The surface this binder covered lay along the exposed edge of a β-sheet and the helix beside it, on aspartate kinase from Actinophytocola. A sheet edge offers backbone groups for another strand to pair with, and here it came with a mix of greasy and charged side chains.

The target sequence, possibly a single domain of the enzyme, was: MHASSTAAKITVTGVPDHATAAVLRVVAEQGVVPGMVSRNPAGPVAVAFTVDRSAGPVVLAALGAARDRIGFRTVDLDDNVAVVMLTGAGLRADPVVPATFCEVLAREGVRLGLVSFDNARISATCGGHEAEATVRALREVFEVGRGVPTSRGWWRPSATIGR

The starting design, a 78-residue minibinder, was: DEDEGKEELEIVELEEIGGYYHITLVIRDKGEVVVTIIINSDDKKQVKSLLKALLRVLSSSLSSSSKEKLKALIKEFD

Structure prediction before any mutation:
Amino acid sequence: MHASSTAAKITVTGVPDHATAAVLRVVAEQGVVPGMVSRNPAGPVAVAFTVDRSAGPVVLAALGAARDRIGFRTVDLDDNVAVVMLTGAGLRADPVVPATFCEVLAREGVRLGLVSFDNARISATCGGHEAEATVRALREVFEVGRGVPTSRGWWRPSATIGR
Amino acid sequence: DEDEGKEELEIVELEEIGGYYHITLVIRDKGEVVVTIIINSDDKKQVKSLLKALLRVLSSSLSSSSKEKLKALIKEFD
Repeated sequence: MHASSTAAKITVTGVPDHATAAVLRVVAEQGVVPGMVSRNPAGPVAVAFTVDRSAGPVVLAALGAARDRIGFRTVDLDDNVAVVMLTGAGLRADPVVPATFCEVLAREGVRLGLVSFDNARISATCGGHEAEATVRALREVFEVGRGVPTSRGWWRPSATIGR
Repeated sequence: DEDEGKEELEIVELEEIGGYYHITLVIRDKGEVVVTIIINSDDKKQVKSLLKALLRVLSSSLSSSSKEKLKALIKEFD
């Protein structure tokens, strides 16, 4: 299974207290499910998330139209990102897997933006230009078993995010 | 200062809710957020292993005080 995935990262700054839900509601009204949602309350409050690249412009426009109503300061779109992920039943059983994922990315020189770890998957953003090399490196380690992995048969790395 | 040109780590969320650990780490370069790391897991050992890996991967770019913050966070998952 091989698919190239392209994402956009949207960052909304200066979000008033209790207005995060309003930002996400605007996104939902566009029929868009955001990924990797983060809220940084340090300094000016910022909310960041990913969407499919094709949805980036419509979400940016909708947030721009809602700016005065919601009261945030700015919204920015980075449409040259990719999201890579690793999924598998063994994520909970093998504490080495998250470490290996991070080490593969570091070895490839990937500049991280958002990284999300949970029981079901590990996801990271990278630059769009880095995506192919990153996917290849992850597949070699997790699908073929070269390098570090300890529980090879348990892992099904998916270096793609559905379109 | 030996930390010149180094990035700073901030722990912006650290909570245990319903058996899940919710951790958000932010890395800043000259005040600007350059990395956001989000961890949601009910597996304490997995969280500890991940934080250790982050320390190893980020040690060359993080300031000394940021490395000590991360080491202290790792100890919370002993």

Every structure and every effect on binding that follows was computed, and none was measured. The binder's third strand paired with the target's sheet around V115 and F117, while its first helix lay against the target's helix from P95 onward. At each step a script edited the baseline, meaning the best binder so far.

We began with I37L, I39R and L50V. Binder I37 had rested on target F117, I39 had grazed it, and L50 had touched both F117 and P98. The variant was a poorer predicted binder. It had no reliable placement on the target, so there were no new contacts to read, though arginine may have suited this nonpolar patch badly.

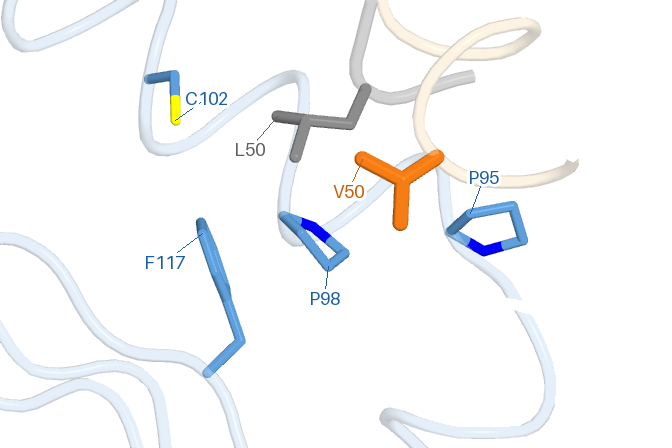
L50V is shown near target P95, P98, C102 and F117, with the old side chain gray, the new one orange and target residues blue. Here and below, any dashes link polar atoms that lie close in one sampled model; the discussion ignores those that don't recur across predictions.

Next came R28Q, L50K and R56H. Binder R28 had hydrogen-bonded to the backbone of target A42, L50 had lain against target P98 and F117, and R56 had formed a salt bridge with target E103. These edits were predicted to weaken binding. The pose was uncertain, but putting a charge beside F117 and losing the arginine opposite E103 were both plausible costs.

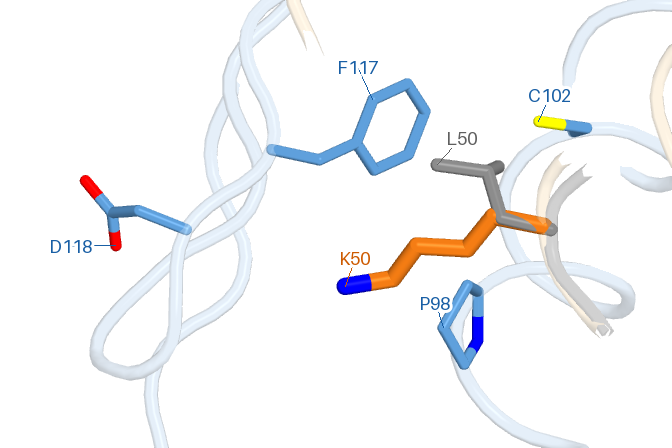
L50K is shown near target P98, C102, F117 and D118, with the variant laid onto the earlier design's pose.

The third step combined V35T, I37N and D42P. Binder V35 had leaned on target L112 and I37 on target F117, while D42 had paired with the charge of target R92. Together they were predicted to destabilize the complex. No convincing arrangement emerged; perhaps polar replacements served the two hydrophobic partners poorly.

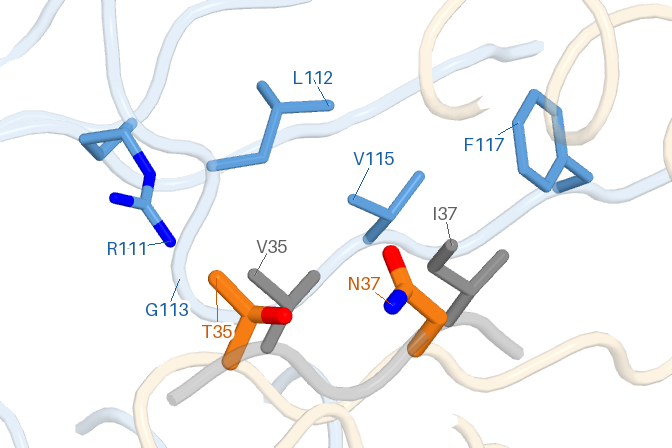
V35T and I37N are shown with target L112, G113, V115 and F117.

Then we had V26N, V34E and I37R. Binder V26 had brushed target N40, V34 had skimmed target L112 and G113, and I37 had sat on target F117. A poorer predicted binder resulted, with no dependable pose. Making three nonpolar side chains polar or charged could have disturbed the binder's own sheet as well as the interface.

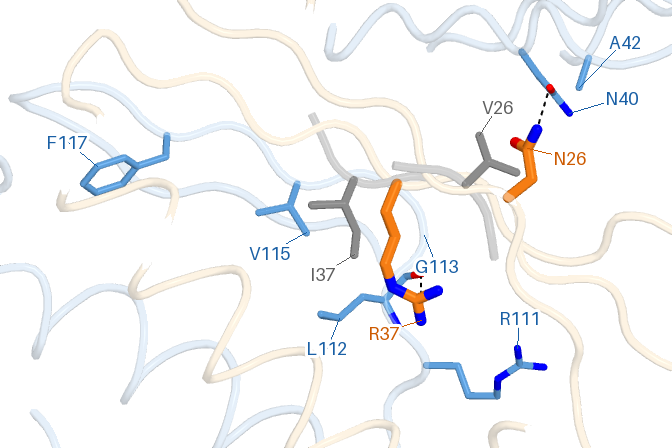
I37R and V26N are shown with target N40, A42, L112 and F117.

The following step made I39E, L50Y and A53V. Binder I39 had been at the fringe of target F117, L50 against target P98 and F117, and A53 against target A99. The combination was predicted to weaken binding. Without a trustworthy structure, we could only suspect the acid near F117 or crowding between the helices.

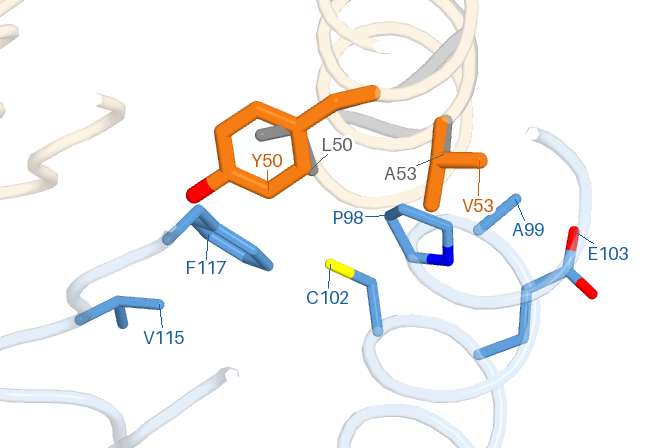
L50Y and A53V are shown near target P98, A99, C102 and F117, with the variant laid onto the earlier design's pose.

I39Y, N40D and D42E came together. Binder I39 had lightly touched target F117, N40 had bonded to it backbone to backbone, and D42 had bridged to target R92. This too was a poorer predicted binder. Its position was unresolved, although aspartate, which tends to disfavor strands, might have loosened the pairing.

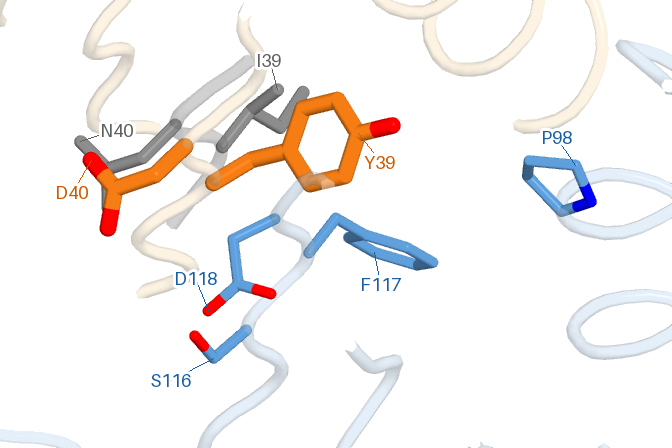
N40D and I39Y are shown near target S116, F117 and D118, with the variant laid onto the earlier design's pose.

We moved on to V35I, I39N and A53V. Binder V35 had contacted target L112, I39 had just reached target F117, and A53 had faced target A99. The edits were predicted to destabilize the complex, and the docking was unreliable. Possibly asparagine was too polar for its surroundings, or the branched valine fitted the helix poorly.

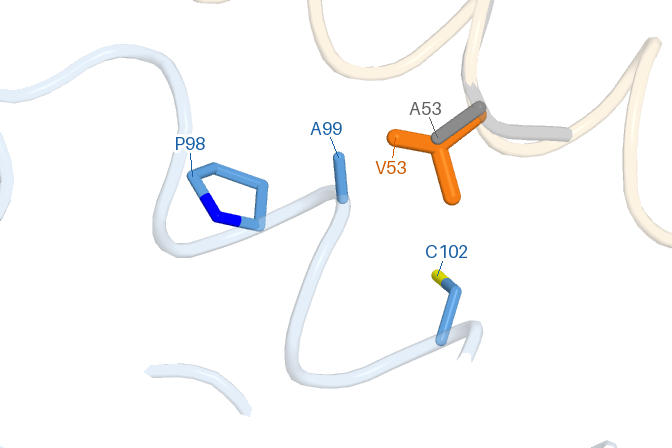
A53V is shown near target P98, A99 and C102, with the variant laid onto the earlier design's pose.

The eighth step brought E10Y, I37K and Q46I. Binder E10 had grazed target A42 and I37 had covered target F117, while Q46 had touched target P98 and hydrogen-bonded to the backbone of target L91. Binding was predicted to weaken. No clear pose appeared, and lysine in place of a hydrophobic partner for F117 was one possible cause.

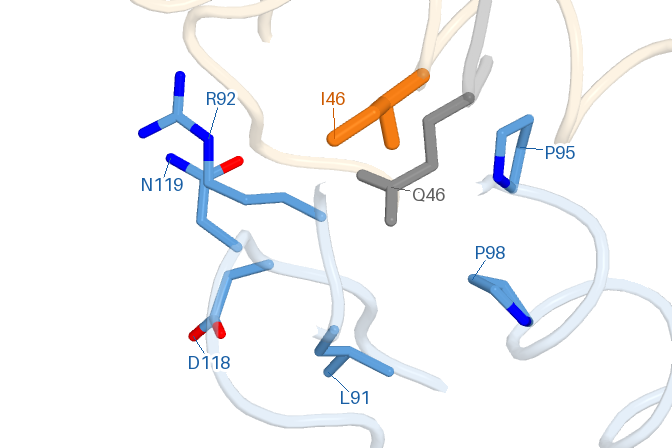
Q46I is shown with target L91, R92, P95 and P98.

Then came a single edit, T24I, in the binder's second strand, where threonine had made no lasting contact with the target. This was a far better predicted binder, and it became the baseline. The isoleucine only brushed target R39. Elsewhere, binder L50 traded target P98 for L91, and binder Q46 lost its hydrogen bond to target L91. Those contacts did not explain so large a gain; isoleucine, which favors strands, may have steadied the binder's sheet.

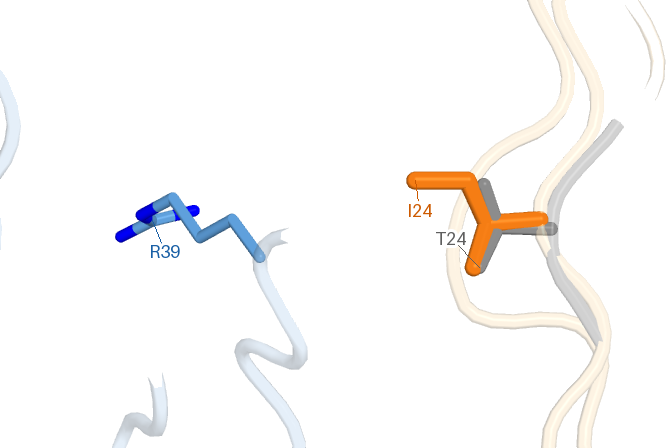
T24I is shown with target R39.

On that baseline we saw E2P and L50A. Binder E2 had sat in a loop with no steady contact, and L50 had rested on target L91 and F117. The pair was predicted to destabilize the complex greatly. Proline found no partner, and alanine kept F117 but lost L91. Binder Q46 regained its bond to target L91 and touched R92, and binder T36 met target S38. The smaller side chain may have left space unfilled, though the proline could also have mattered.

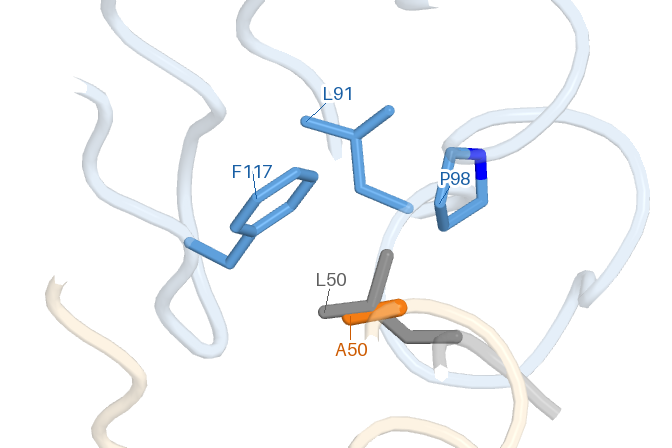
L50A is shown with target L91, P98 and F117.

The next step joined V35L, Q46Y and L50A. Binder V35 had by now only skimmed target L112, G113 and V115; Q46 had touched target L91 and P95, and L50 target L91 and F117. The trio was predicted to strengthen binding and was carried forward. Leucine settled on target L112. Tyrosine lay against target R92, P98, F117 and D118, hydrogen-bonding to the D118 backbone, while alanine kept F117. Binder D43, A53 and L54 gained target R92, P98 and F117 respectively. Since L50A had also appeared in a losing variant, its value probably depended on its companions, with the large ring perhaps using the room it left.

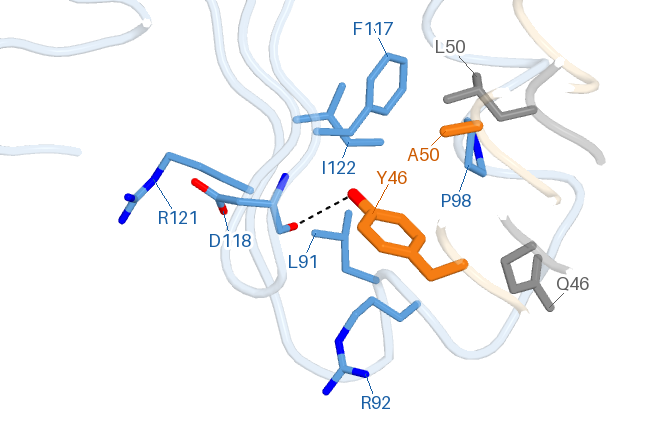
Q46Y and L50A are shown with target L91, R92, P98, F117 and D118.

L35F, S41P and A53L followed. Binder L35 had pressed on target L112, S41 had hydrogen-bonded to target N119, and A53 had nestled against target P98 and A99. This was a much poorer predicted binder, with no credible pose. Proline could not supply serine's hydroxyl, and the two larger side chains may have overfilled their sites.

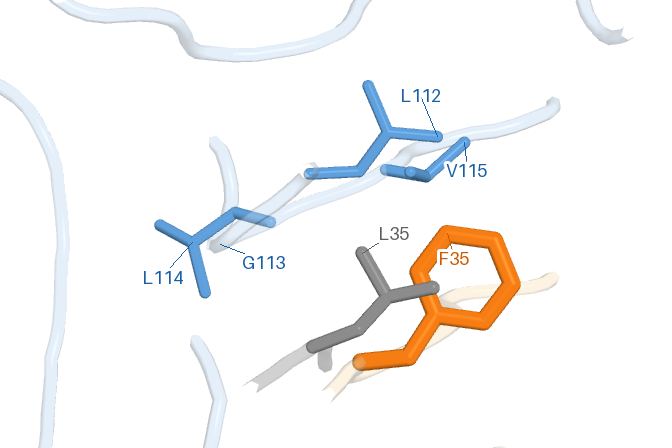
L35F is shown with target L112, G113, L114 and V115.

Next were T36S and K44R. Binder T36 had paired with the backbone of target G113 and V115 and touched L114, whereas K44 had no steady partner. The edits were predicted to stabilize the complex, and both entered the baseline. Serine kept the backbone pairing, gave up the L114 contact and hydrogen-bonded to target S38, while arginine made no lasting contact. The new bond was a plausible reason, although neither edit was tested alone.

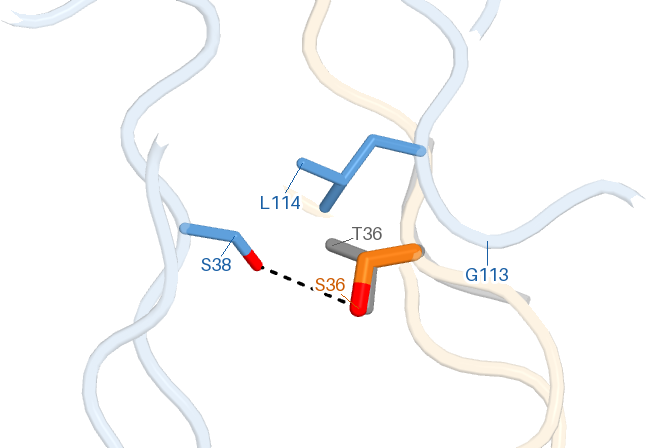
T36S is shown with target S38, G113 and L114.

We then came to L35V and I38P. Binder L35 had rested on target L112, and I38 had covered target M36, S38 and S116 while its backbone paired with V115 and F117. Binding was predicted to weaken sharply. Valine still reached L112, but proline lost M36, S38 and the bond to V115. Binder E13 also lost its salt bridge with target R39. Proline has no backbone NH to donate, so it likely broke the strand pairing partway along.

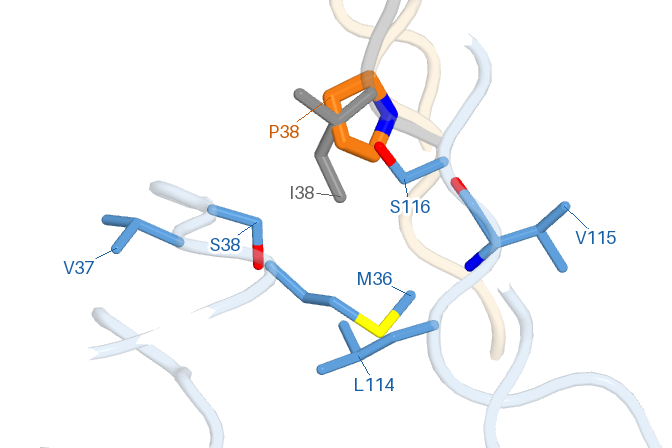
I38P is shown with target M36, S38, V115 and S116.

R28K was made alone, at a binder arginine that had leaned on target A42. It was predicted to leave binding about the same, and the baseline stayed. Lysine held no steady contact, which suggested that this touch on the target's loop contributed little.

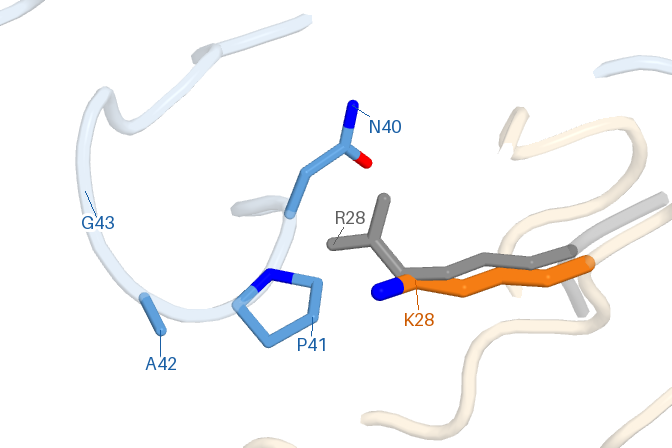
R28K is shown with target N40, P41, A42 and G43.

Another step combined E10N, S36R and A50L. Binder E10 had grazed target P41 and A42, S36 had bonded to target S38 and the backbone of G113 and V115, and A50 had touched target F117. The result was a far poorer predicted binder. Asparagine made no steady contact. Arginine kept the backbone pairing and spread over target S38, A48 and L114, without the S38 hydrogen bond. Leucine reached target P98 and F117, while binder Y46 lost its packing on target F117 and D118. That hinted at leucine and tyrosine competing for space, though the arginine could have shared the blame.

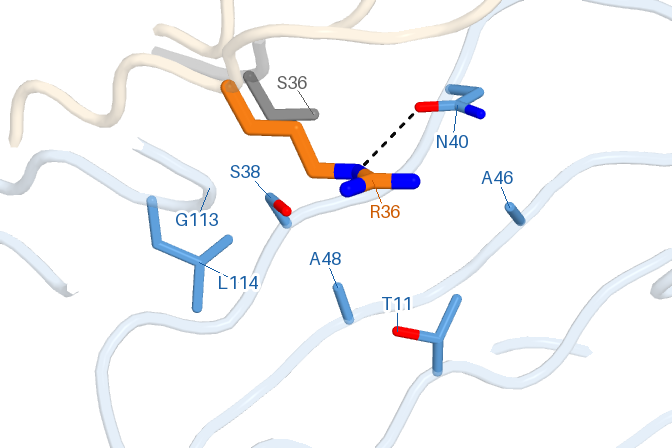
S36R is shown with target S38, A48, G113 and L114.

Then came I24F and S41H. Binder I24 had lightly touched target V37, S38 and R39, and S41 had hydrogen-bonded to target N119. The pair was predicted to destabilize the complex, and the baseline was kept. Phenylalanine found no steady partner, while histidine lay against target D118 and N119 and bonded to the R92 backbone. Some contacts were gained elsewhere, but binder S36, I37 and I38 lost their side-chain contacts with target S38, F117 and M36 respectively. Either ring may have nudged the paired strand out of place.

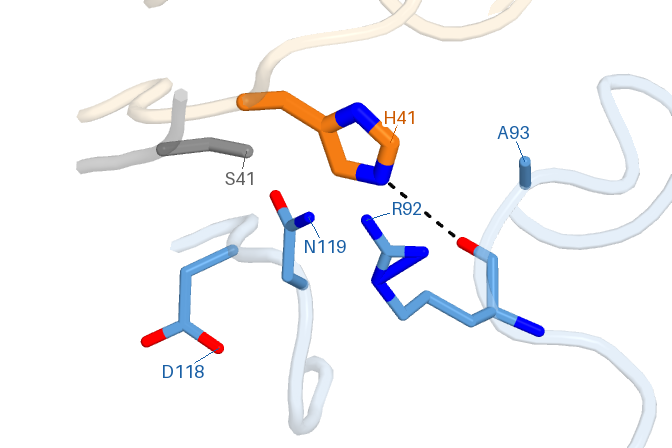
S41H is shown with target R92, A93, D118 and N119.

Y21F removed a hydroxyl from a binder tyrosine that had no steady contact with the target. Predicted binding was essentially unchanged, and the edit was not kept. Phenylalanine likewise made no contact, although binder I24 now rested on target S38. The hydroxyl seemed to matter little.

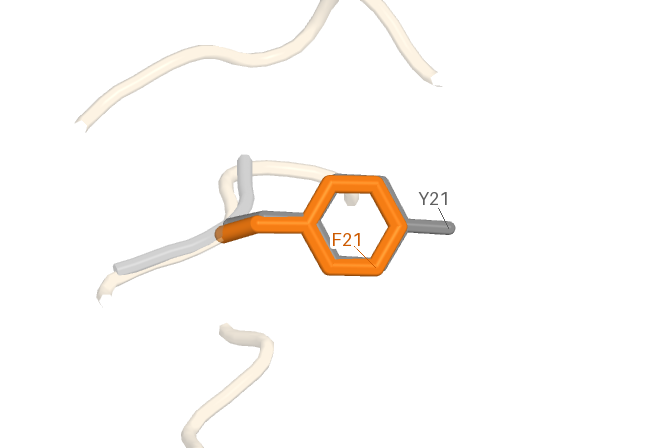
Y21F is shown with no target residue close enough to be drawn.

The best design overall carried T24I, V35L, T36S, K44R, Q46Y and L50A. It was a far better predicted binder than the start, with a confidently modelled interface.

Its sequence was: DEDEGKEELEIVELEEIGGYYHIILVIRDKGEVVLSIIINSDDRKYVKSALKALLRVLSSSLSSSSKEKLKALIKEFD

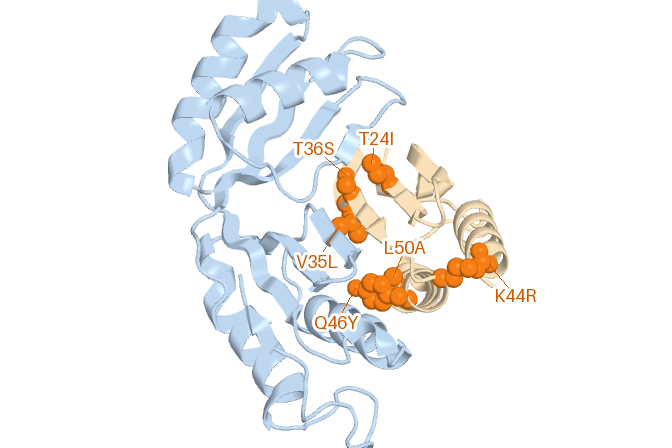
The whole final complex is shown with the target pale blue, the binder pale orange and side chains that differ from the start as orange spheres.

So what did this target want? The predictions favored an unbroken binder strand, pairing through positions 36, 38 and 40 with target G113, V115 and F117. Along it, they favored leucine at binder 35 against target L112, a small hydroxyl at 36 for target S38, and isoleucines at 37, 38 and 39. Target F117 was the hydrophobic hub, met by binder I37, I39, Y46, A50 and L54.

On the binder's helix, the predictions favored tyrosine at 46 together with alanine at 50, and a small residue at 53 facing target P98 and A99. Around the rim, binder E13, D43 and R56 complemented the charges of target R39, R92 and E103. Isoleucine at binder 24 gave a large predicted gain despite little direct contact.

The predictions disfavored proline in the pairing strand, polar or charged replacements at binder 37 and 39, and extra bulk at binder 53, or at 50 once the tyrosine was present. Those warnings came from edits made in groups, so they were less certain than the single edit at position 24.